# A minibinder against tryptophan synthase beta chain like

The target was the protein tryptophan synthase beta chain like, from Bacteroidota.

Target sequence: MLIDENMLDTLSGKARTSERLRMNLNFHSGAESKSQRLLNALEVGTVVPQHRHRATGETYIVLRGALNVFFHDEQGEISATFLLNPQEGVYGVDIPQGQWHSLEVLEQGTTIFEVKDGPYTPLCGEDIR

Starting binder sequence: MFKVDKATLRRLKALLDEKLHASYPITEEEGDQAIRDLVKKYNLSEDERITLIVIVDHVYLGQ

In silico complex, binder last:
């Protein structure tokens, strides 16, 4: 399966009509996969609050568009801000295990490639704030 | 931040659990449909709708 502009445009089109204003395309087979690899198309206005993954790290690589990734401390305050924009030579971020983070999408058609450790564990209420 | 109190958060999660039969993983469309159906059925506020979105993403879709 080729990852090209047509694939990204199709996925962004689906994201624009989603109740969540985003759409994944998973390359892994399911939650049991030890390596989770996916495209995530995110549109301006999508809501991604502060959350953490207690057991796993993840990496975002931006294929197109731009977004902020915010790291937060235990009190909820922003501890770091990363503007991810390939036009500015900033291509991604690595999010360590347990790091509180949130997103702000800055451009329509923003698409990232995500790699996560697996298996996936659903978040509980204490992991979202 | 969630804009709803903890009791409302627990209620909204329970409604999603009932609607989705606690199946995991679900499809993106199943998640979107559940949000639409619950908002319509219970005339949910915008804050409640956003809360459903967050739960579907992080609990059901693995995002």
């Amino acid at each position: 399966m080729l990852i090209d502009e047509n694939m990204l445009d199709t996925l962004s089109g689906k994201a624009r009509t989603s109740e969540r204003l985003r759409m994944n395309l998973n390359f892994h087979s399911g939650a049991e996969s030890k390596s989770q690899r996916l495209l995530n198309a995110l549109e301006v206005g999508t809501v991604v609050p502060q959350h953490r993954h207690r057991a796993t790290g993840e990496t975002y690589i931006v294929l197109r568009g731009a977004l902020n990734v915010f790291f937060h401390d235990e009190q909820g305050e922003i501890s770091a801000t990363f503007l991810l924009n390939p036009q500015e030579g900033v291509y991604g971020v690595d999010i360590p295990q347990g790091q509180w983070h949130s997103l702000e999408v800055l451009e329509q058609g923003t698409t990232i490639f995500e790699v996560k450790d697996g298996p996936y564990t659903p978040l509980c209420g204490e992991d979202i704030r | 931040m969630f804009k709803v109190d903890k009791a409302t958060l627990r209620r909204l999660k329970a409604l999603l659990d009932e609607k989705l039969h606690a199946s995991y993983p679900i499809t993106e469309e199943e998640g979107d449909q559940a949000i639409r159906d619950l908002v319509k059925k219970y005339n949910l506020s915008e804050d409640e709708r956003i809360t459903l979105i967050v739960i579907v993403d992080h609990v059901y879709l693995g995002q």

All structures and binding outcomes described here were computed, and none rests on an experimental measurement.

## The binder's N-terminal segment and helices

The first candidate changed binder Lys6 to Gln, in helix 1. When this mutation was modeled, the complex was stabilized relative to the starting design. Lysine had made no lasting contact, whereas glutamine hydrogen-bonded to the backbone of target Ile128. Nearby, binder Met1, Phe2 and Val4 gained packing against target His72, Val47 and Pro49, respectively, although Phe2 left Ile128. The new bond may have helped seat the whole segment. This candidate became the baseline, the design on which further mutations were made and judged.

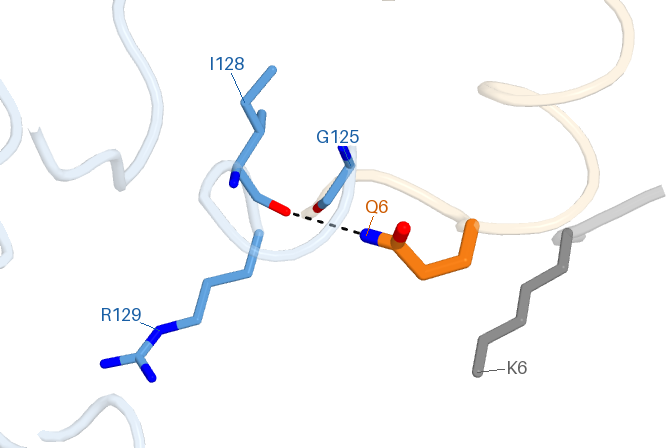
Binder Lys6 to Gln near target Gly125, Ile128 and Arg129, with the old side chain in gray, the new one in orange and target residues in blue. In every panel, a dashed line is a polar contact in that particular model; the text follows the consensus of the predictions, so the two can differ.

In helix 2, binder Ile35 to Phe was computed against the baseline and came out negative for binding. Isoleucine had rested against target Glu19 and Arg20, but phenylalanine touched only Glu19. Binder Asp32 and Arg36 also lost interactions with that glutamate, suggesting that the bulky ring disturbed its polar neighbors. Ile35 was kept.

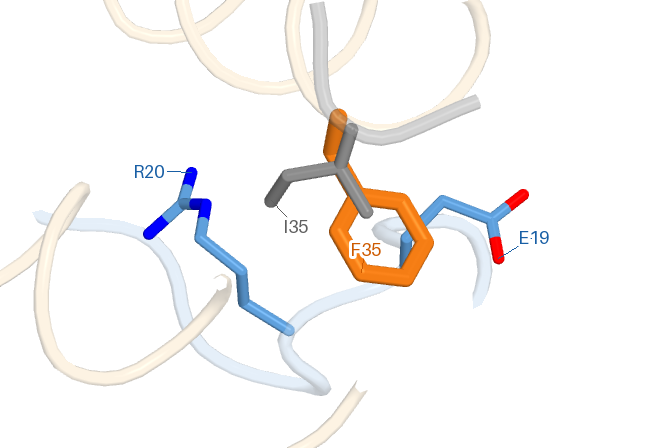
Binder Ile35 to Phe beside target Glu19 and Arg20.

With Phe2 changed to Met in its N-terminal loop, the binder's affinity was predicted to fall. The aromatic ring had lain against target Val47, while methionine only grazed target Arg129. A flexible chain was probably a poorer fit for the nonpolar surface at Val47, and the mutation was dropped.

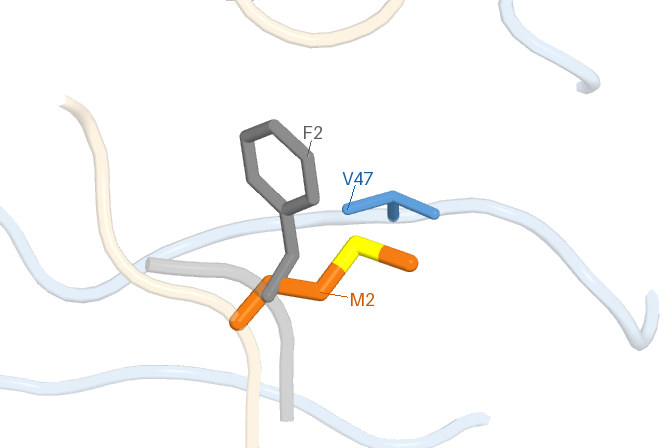
Binder Phe2 to Met, shown with target Val47.

Applied to helix 3 of the baseline, Leu61 to Ile was binding-neutral in the model. Both isomers leaned on target Arg20, so moving the branch point preserved the local contact. Losses at binder His58, Gly62 and Gln63 carried no evident cost. The baseline retained leucine.

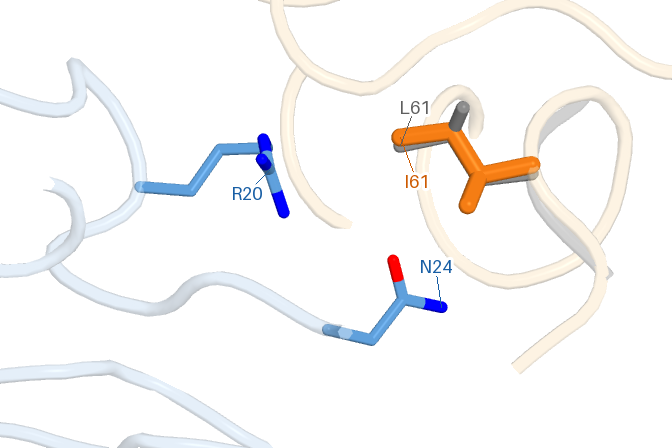
Binder Leu61 to Ile near target Arg20 and Asn24.

Binder Arg49 to Val, also in helix 3, was expected to weaken binding. Arginine had formed a salt bridge with target Glu19 and a hydrogen bond to its backbone. Valine, short and uncharged, could supply neither, which likely accounted for the result. Arg49 stayed.

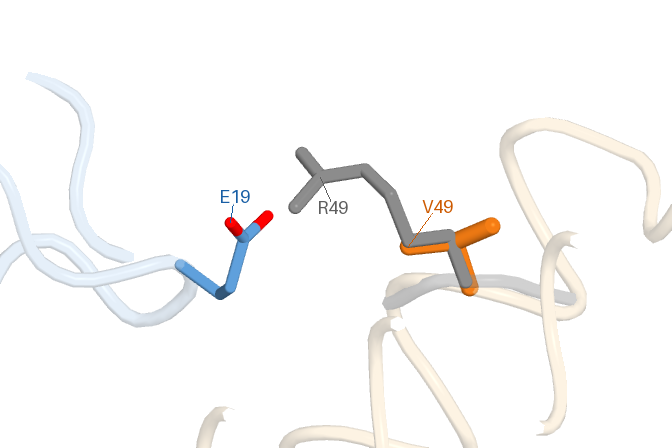
Binder Arg49 to Val opposite target Glu19.

When binder Met1 to Asn was modeled, the stability of the complex was essentially unaffected. The terminal methionine had nestled against target Phe70 and His72, and asparagine found no steady partner. That packing apparently contributed little, as is common at a mobile chain end. The baseline was unchanged.

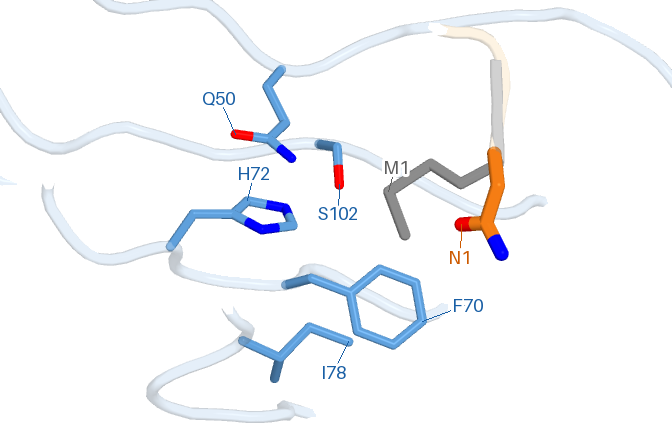
Binder Met1 to Asn with target Gln50, Phe70, His72, Ile78 and Ser102.

## The target loops around Glu19 and Pro49

Computed against the baseline, Asp32 to Arg in binder helix 2 was strongly negative for binding. Aspartate had hydrogen-bonded to target Ser18 and the backbone of Glu19, packed against both, and formed a salt bridge with Arg20. Arginine gave up this network and put a positive charge beside target Arg20, and the binder shifted on the target. Repulsion and the lost bonds probably both contributed. Asp32 was retained.

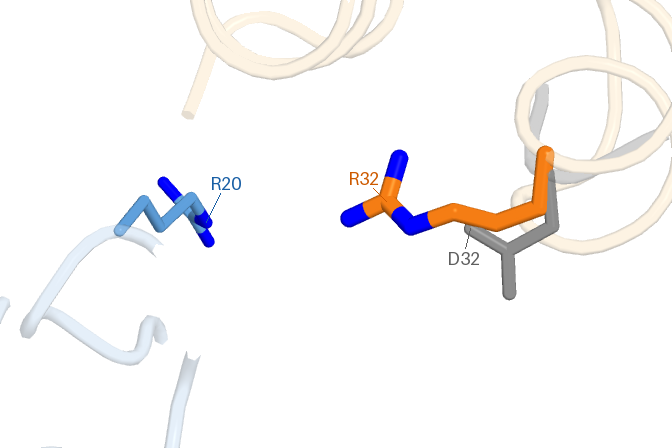
Binder Asp32 to Arg near target Arg20, with the old binder superimposed on the new pose.

For a binder carrying Ile35 to Ser in helix 2, affinity was predicted to hold steady. Serine lost the packing against target Glu19 and Arg20, and binder Asp32 parted from target Ser18. Taken with the phenylalanine result, this suggested that position 35 tolerated a smaller side chain better than a larger one. Isoleucine remained in the baseline.

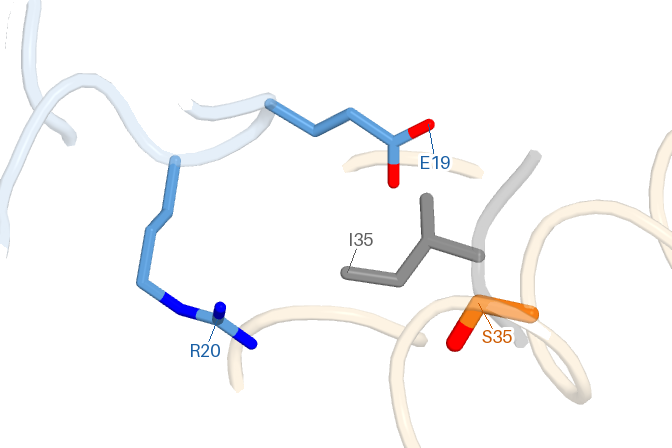
Binder Ile35 to Ser beside target Glu19 and Arg20.

Applied to the baseline's N-terminal loop, Val4 to Gln strongly disfavored predicted binding. Valine had fitted against target Pro49, Ile128 and Arg129, whereas glutamine held no contact at all. The proline and isoleucine offer a nonpolar surface, which presumably suited a compact hydrocarbon much better than a longer, polar amide. The mutation was discarded.

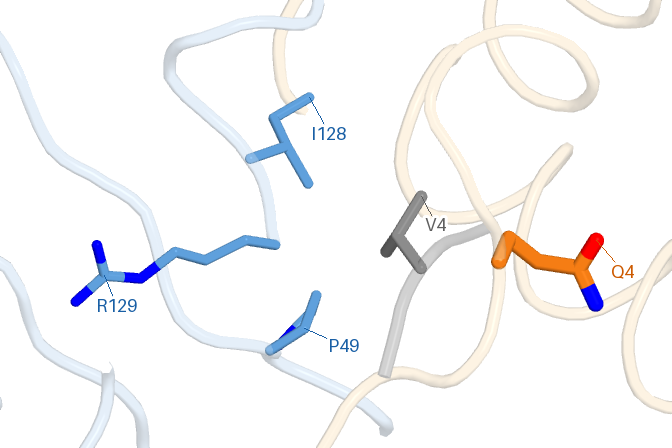
Binder Val4 to Gln with target Pro49, Ile128 and Arg129.

Ile53 to Asp, in binder helix 3, was expected to weaken binding greatly. Isoleucine had packed against target Arg20. The mutant could not be placed reliably on the target, so its contacts were unknown and any explanation was tentative. Possibly the position needed nonpolar bulk against the arginine, which an opposite charge could not replace. Ile53 was kept.

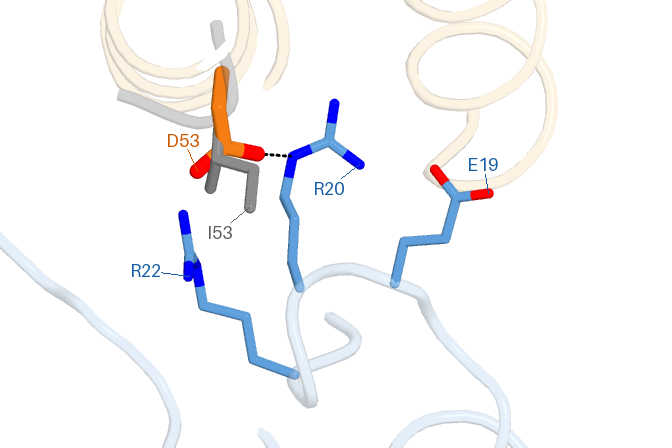
Binder Ile53 to Asp, shown with target Glu19, Arg20 and Arg22.

## The target surface at Arg20, Arg22 and Asn24

When Gln63 to Ile was modeled at the binder's C-terminus, the complex was about as stable as before. Glutamine had touched and hydrogen-bonded to target Asn24, while its backbone bonded to target His53 and Lys116. Isoleucine simply packed against target Arg22 and Asn24, perhaps an even trade of polar for nonpolar contact. Gln63 stayed.

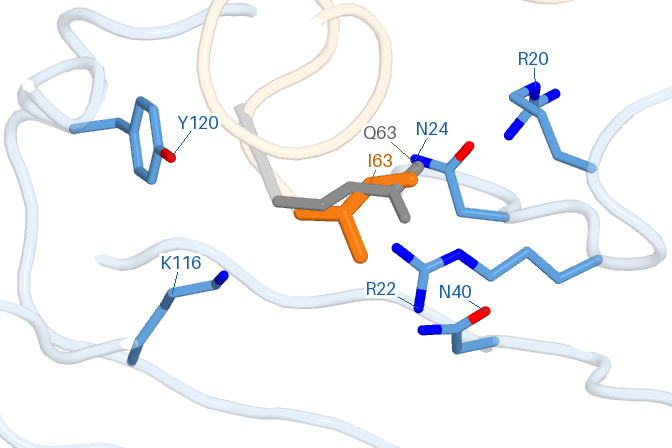
Binder Gln63 to Ile among target Arg20, Arg22, Asn24, Asn40, Lys116 and Tyr120.

Binder Asp57 to Asn, in helix 3, was computed against the baseline and came out strongly positive for binding. Aspartate had formed salt bridges with target Arg20 and Arg22; asparagine hydrogen-bonded to the first and lay against the second. Binder Val56 gained contact with target Arg20, while binder His58 and Leu61 lost contacts.

These exchanges alone did not explain so large a gain. One possibility is that a neutral amide was cheaper to remove from water than a carboxylate, whose salt bridges do not always repay that cost. Asn57 joined Gln6 in the new baseline.

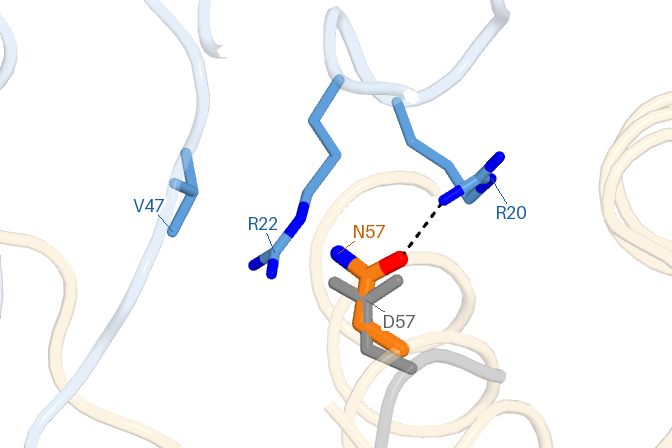
Binder Asp57 to Asn with target Arg20, Arg22 and Val47.

With Glu28 changed to Asn in helix 2, the binder's affinity was predicted to rise. A salt bridge to target Arg20 gave way to hydrogen bonds with Arg20 and Asn24, while packing against target Met23 and the bond to the Asn24 backbone persisted. Binder His58 also recovered a backbone hydrogen bond with target Leu123, and binder Gln63 gained bonds to target Asn40 and Lys116. Again a short amide seemed to suit this surface. Asn28 was carried forward into the baseline.

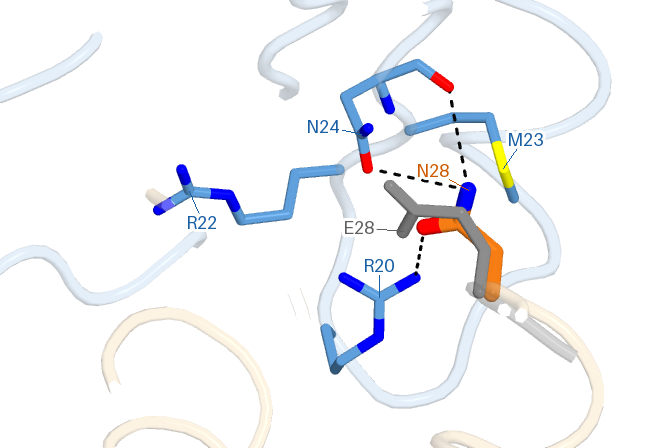
Binder Glu28 to Asn facing target Arg20, Arg22, Met23 and Asn24.

## The contact faces of binder helices 2 and 3

Applied to this baseline, Arg49 to Lys in helix 3 was computed to be binding-neutral. Here the arginine had only a hydrogen bond to the backbone of target Glu19, and lysine replaced it with a salt bridge to the same residue. Unlike valine, both long, basic side chains reached the glutamate, which appeared to be what mattered. Arginine was retained.

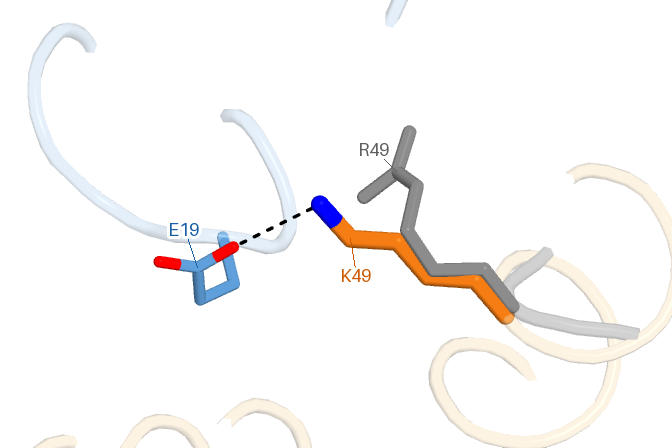
Binder Arg49 to Lys opposite target Glu19.

At the next position in the helix, binder Ile50 to Leu was expected to leave binding as it was. Each side chain met target Val47, suggesting that this hydrophobic contact was insensitive to branching. The mutation was not adopted.

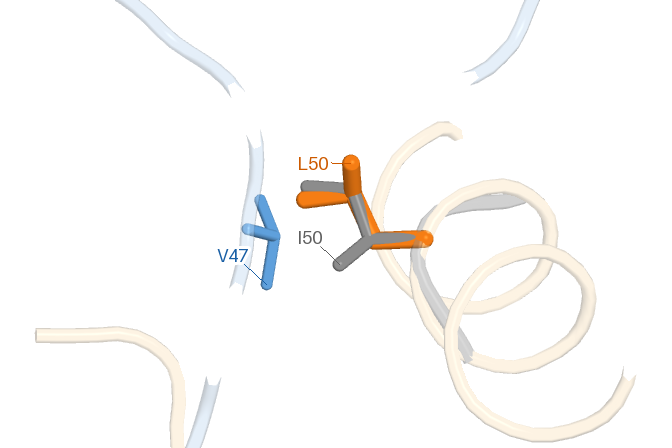
Binder Ile50 to Leu beside target Val47.

When binder Leu61 to Asp was modeled in helix 3, the complex was destabilized. Leucine had only brushed target Arg20 and Asn24 in this baseline, and aspartate made a salt bridge with Arg20, so the direct contacts did not account for the loss. As at position 57, partly burying a carboxylate may have cost more than the ion pair returned. Leu61 was kept.

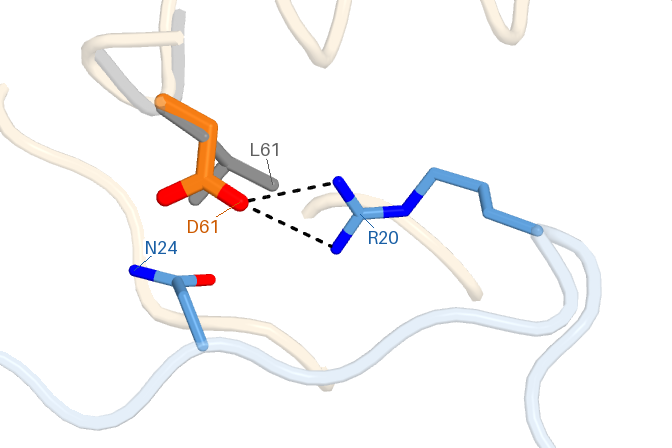
Binder Leu61 to Asp near target Arg20 and Asn24.

Computed against the baseline, Asn28 to Tyr in binder helix 2 was sharply negative for binding. Tyrosine lay across target Met23 and Asn24 and hydrogen-bonded to Asn26, but forfeited asparagine's bonds to target Arg20 and Asn24. Binder Arg49 also lost its bond to target Glu19. The ring was probably too large for the close polar fit at this site, and Asn28 stayed.

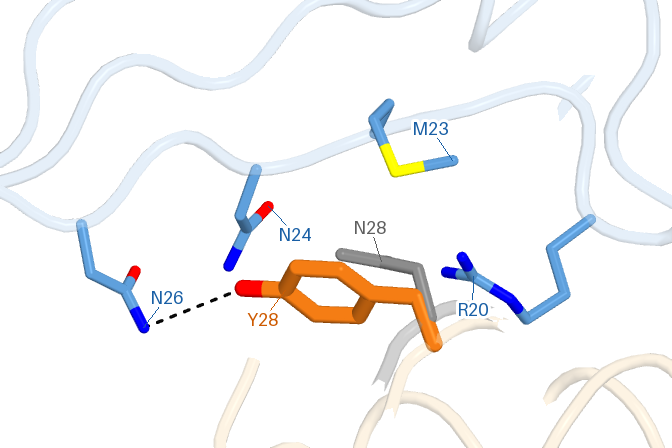
Binder Asn28 to Tyr facing target Arg20, Met23, Asn24 and Asn26.

For a binder carrying Val54 to Ile in helix 3, predicted affinity held steady. Isoleucine kept valine's contacts with target Pro49 and Ile128 and also reached Val47, but binder Val4 lost touch with target Pro49. The gain and loss may have canceled, and valine was retained.

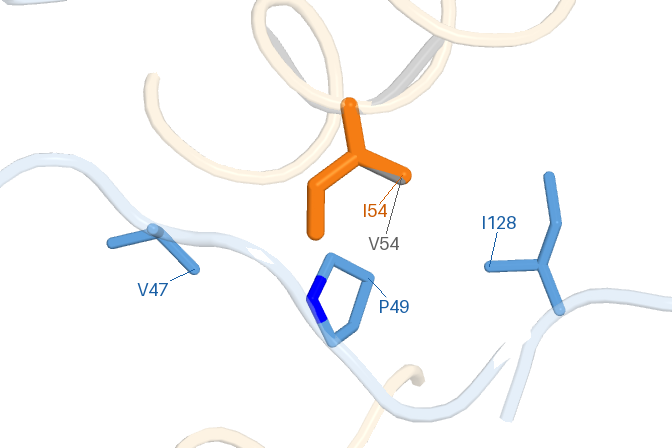
Binder Val54 to Ile with target Val47, Pro49 and Ile128.

## The interface as a whole

The best design overall combined Lys6 to Gln, Asp57 to Asn and Glu28 to Asn. It was predicted to bind far better than the starting design, and its interface was modeled with confidence.

Final binder sequence: MFKVDQATLRRLKALLDEKLHASYPITNEEGDQAIRDLVKKYNLSEDERITLIVIVNHVYLGQ

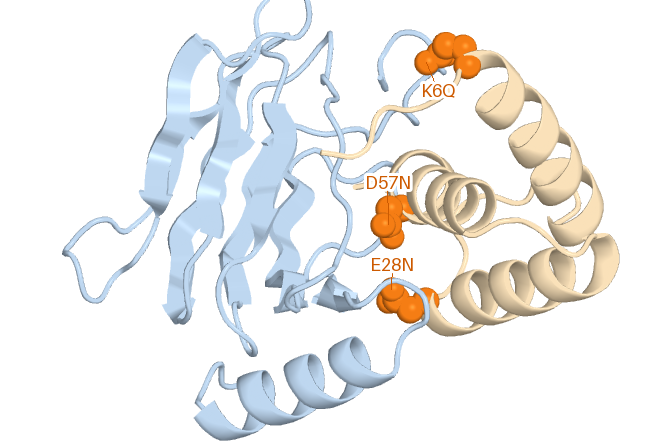
The whole final complex, with the target in pale blue, the binder in pale orange and the side chains that differ from the start as orange spheres.

The predictions favored a binder that surrounded target Arg20 with a particular mix of side chains: short neutral amides at binder positions 28 and 57, aspartate at 32 and hydrophobic isoleucine at 53. Target Glu19 was best met by a long, basic residue at binder position 49. Along target Val47, Pro49 and Ile128, the models favored binder phenylalanine at 2, valine at 4 and a hydrogen-bonding glutamine at 6, and they accepted either aliphatic residue tried at 50 and 54. The binder's terminal positions, 1 and 63, appeared permissive.

The predictions argued against large rings at binder positions 28 and 35, arginine at 32, methionine at 2, a polar amide at 4 and a short nonpolar residue at 49. They also disfavored acids at 28, 53, 57 and 61, even though the target's arginines lay close by.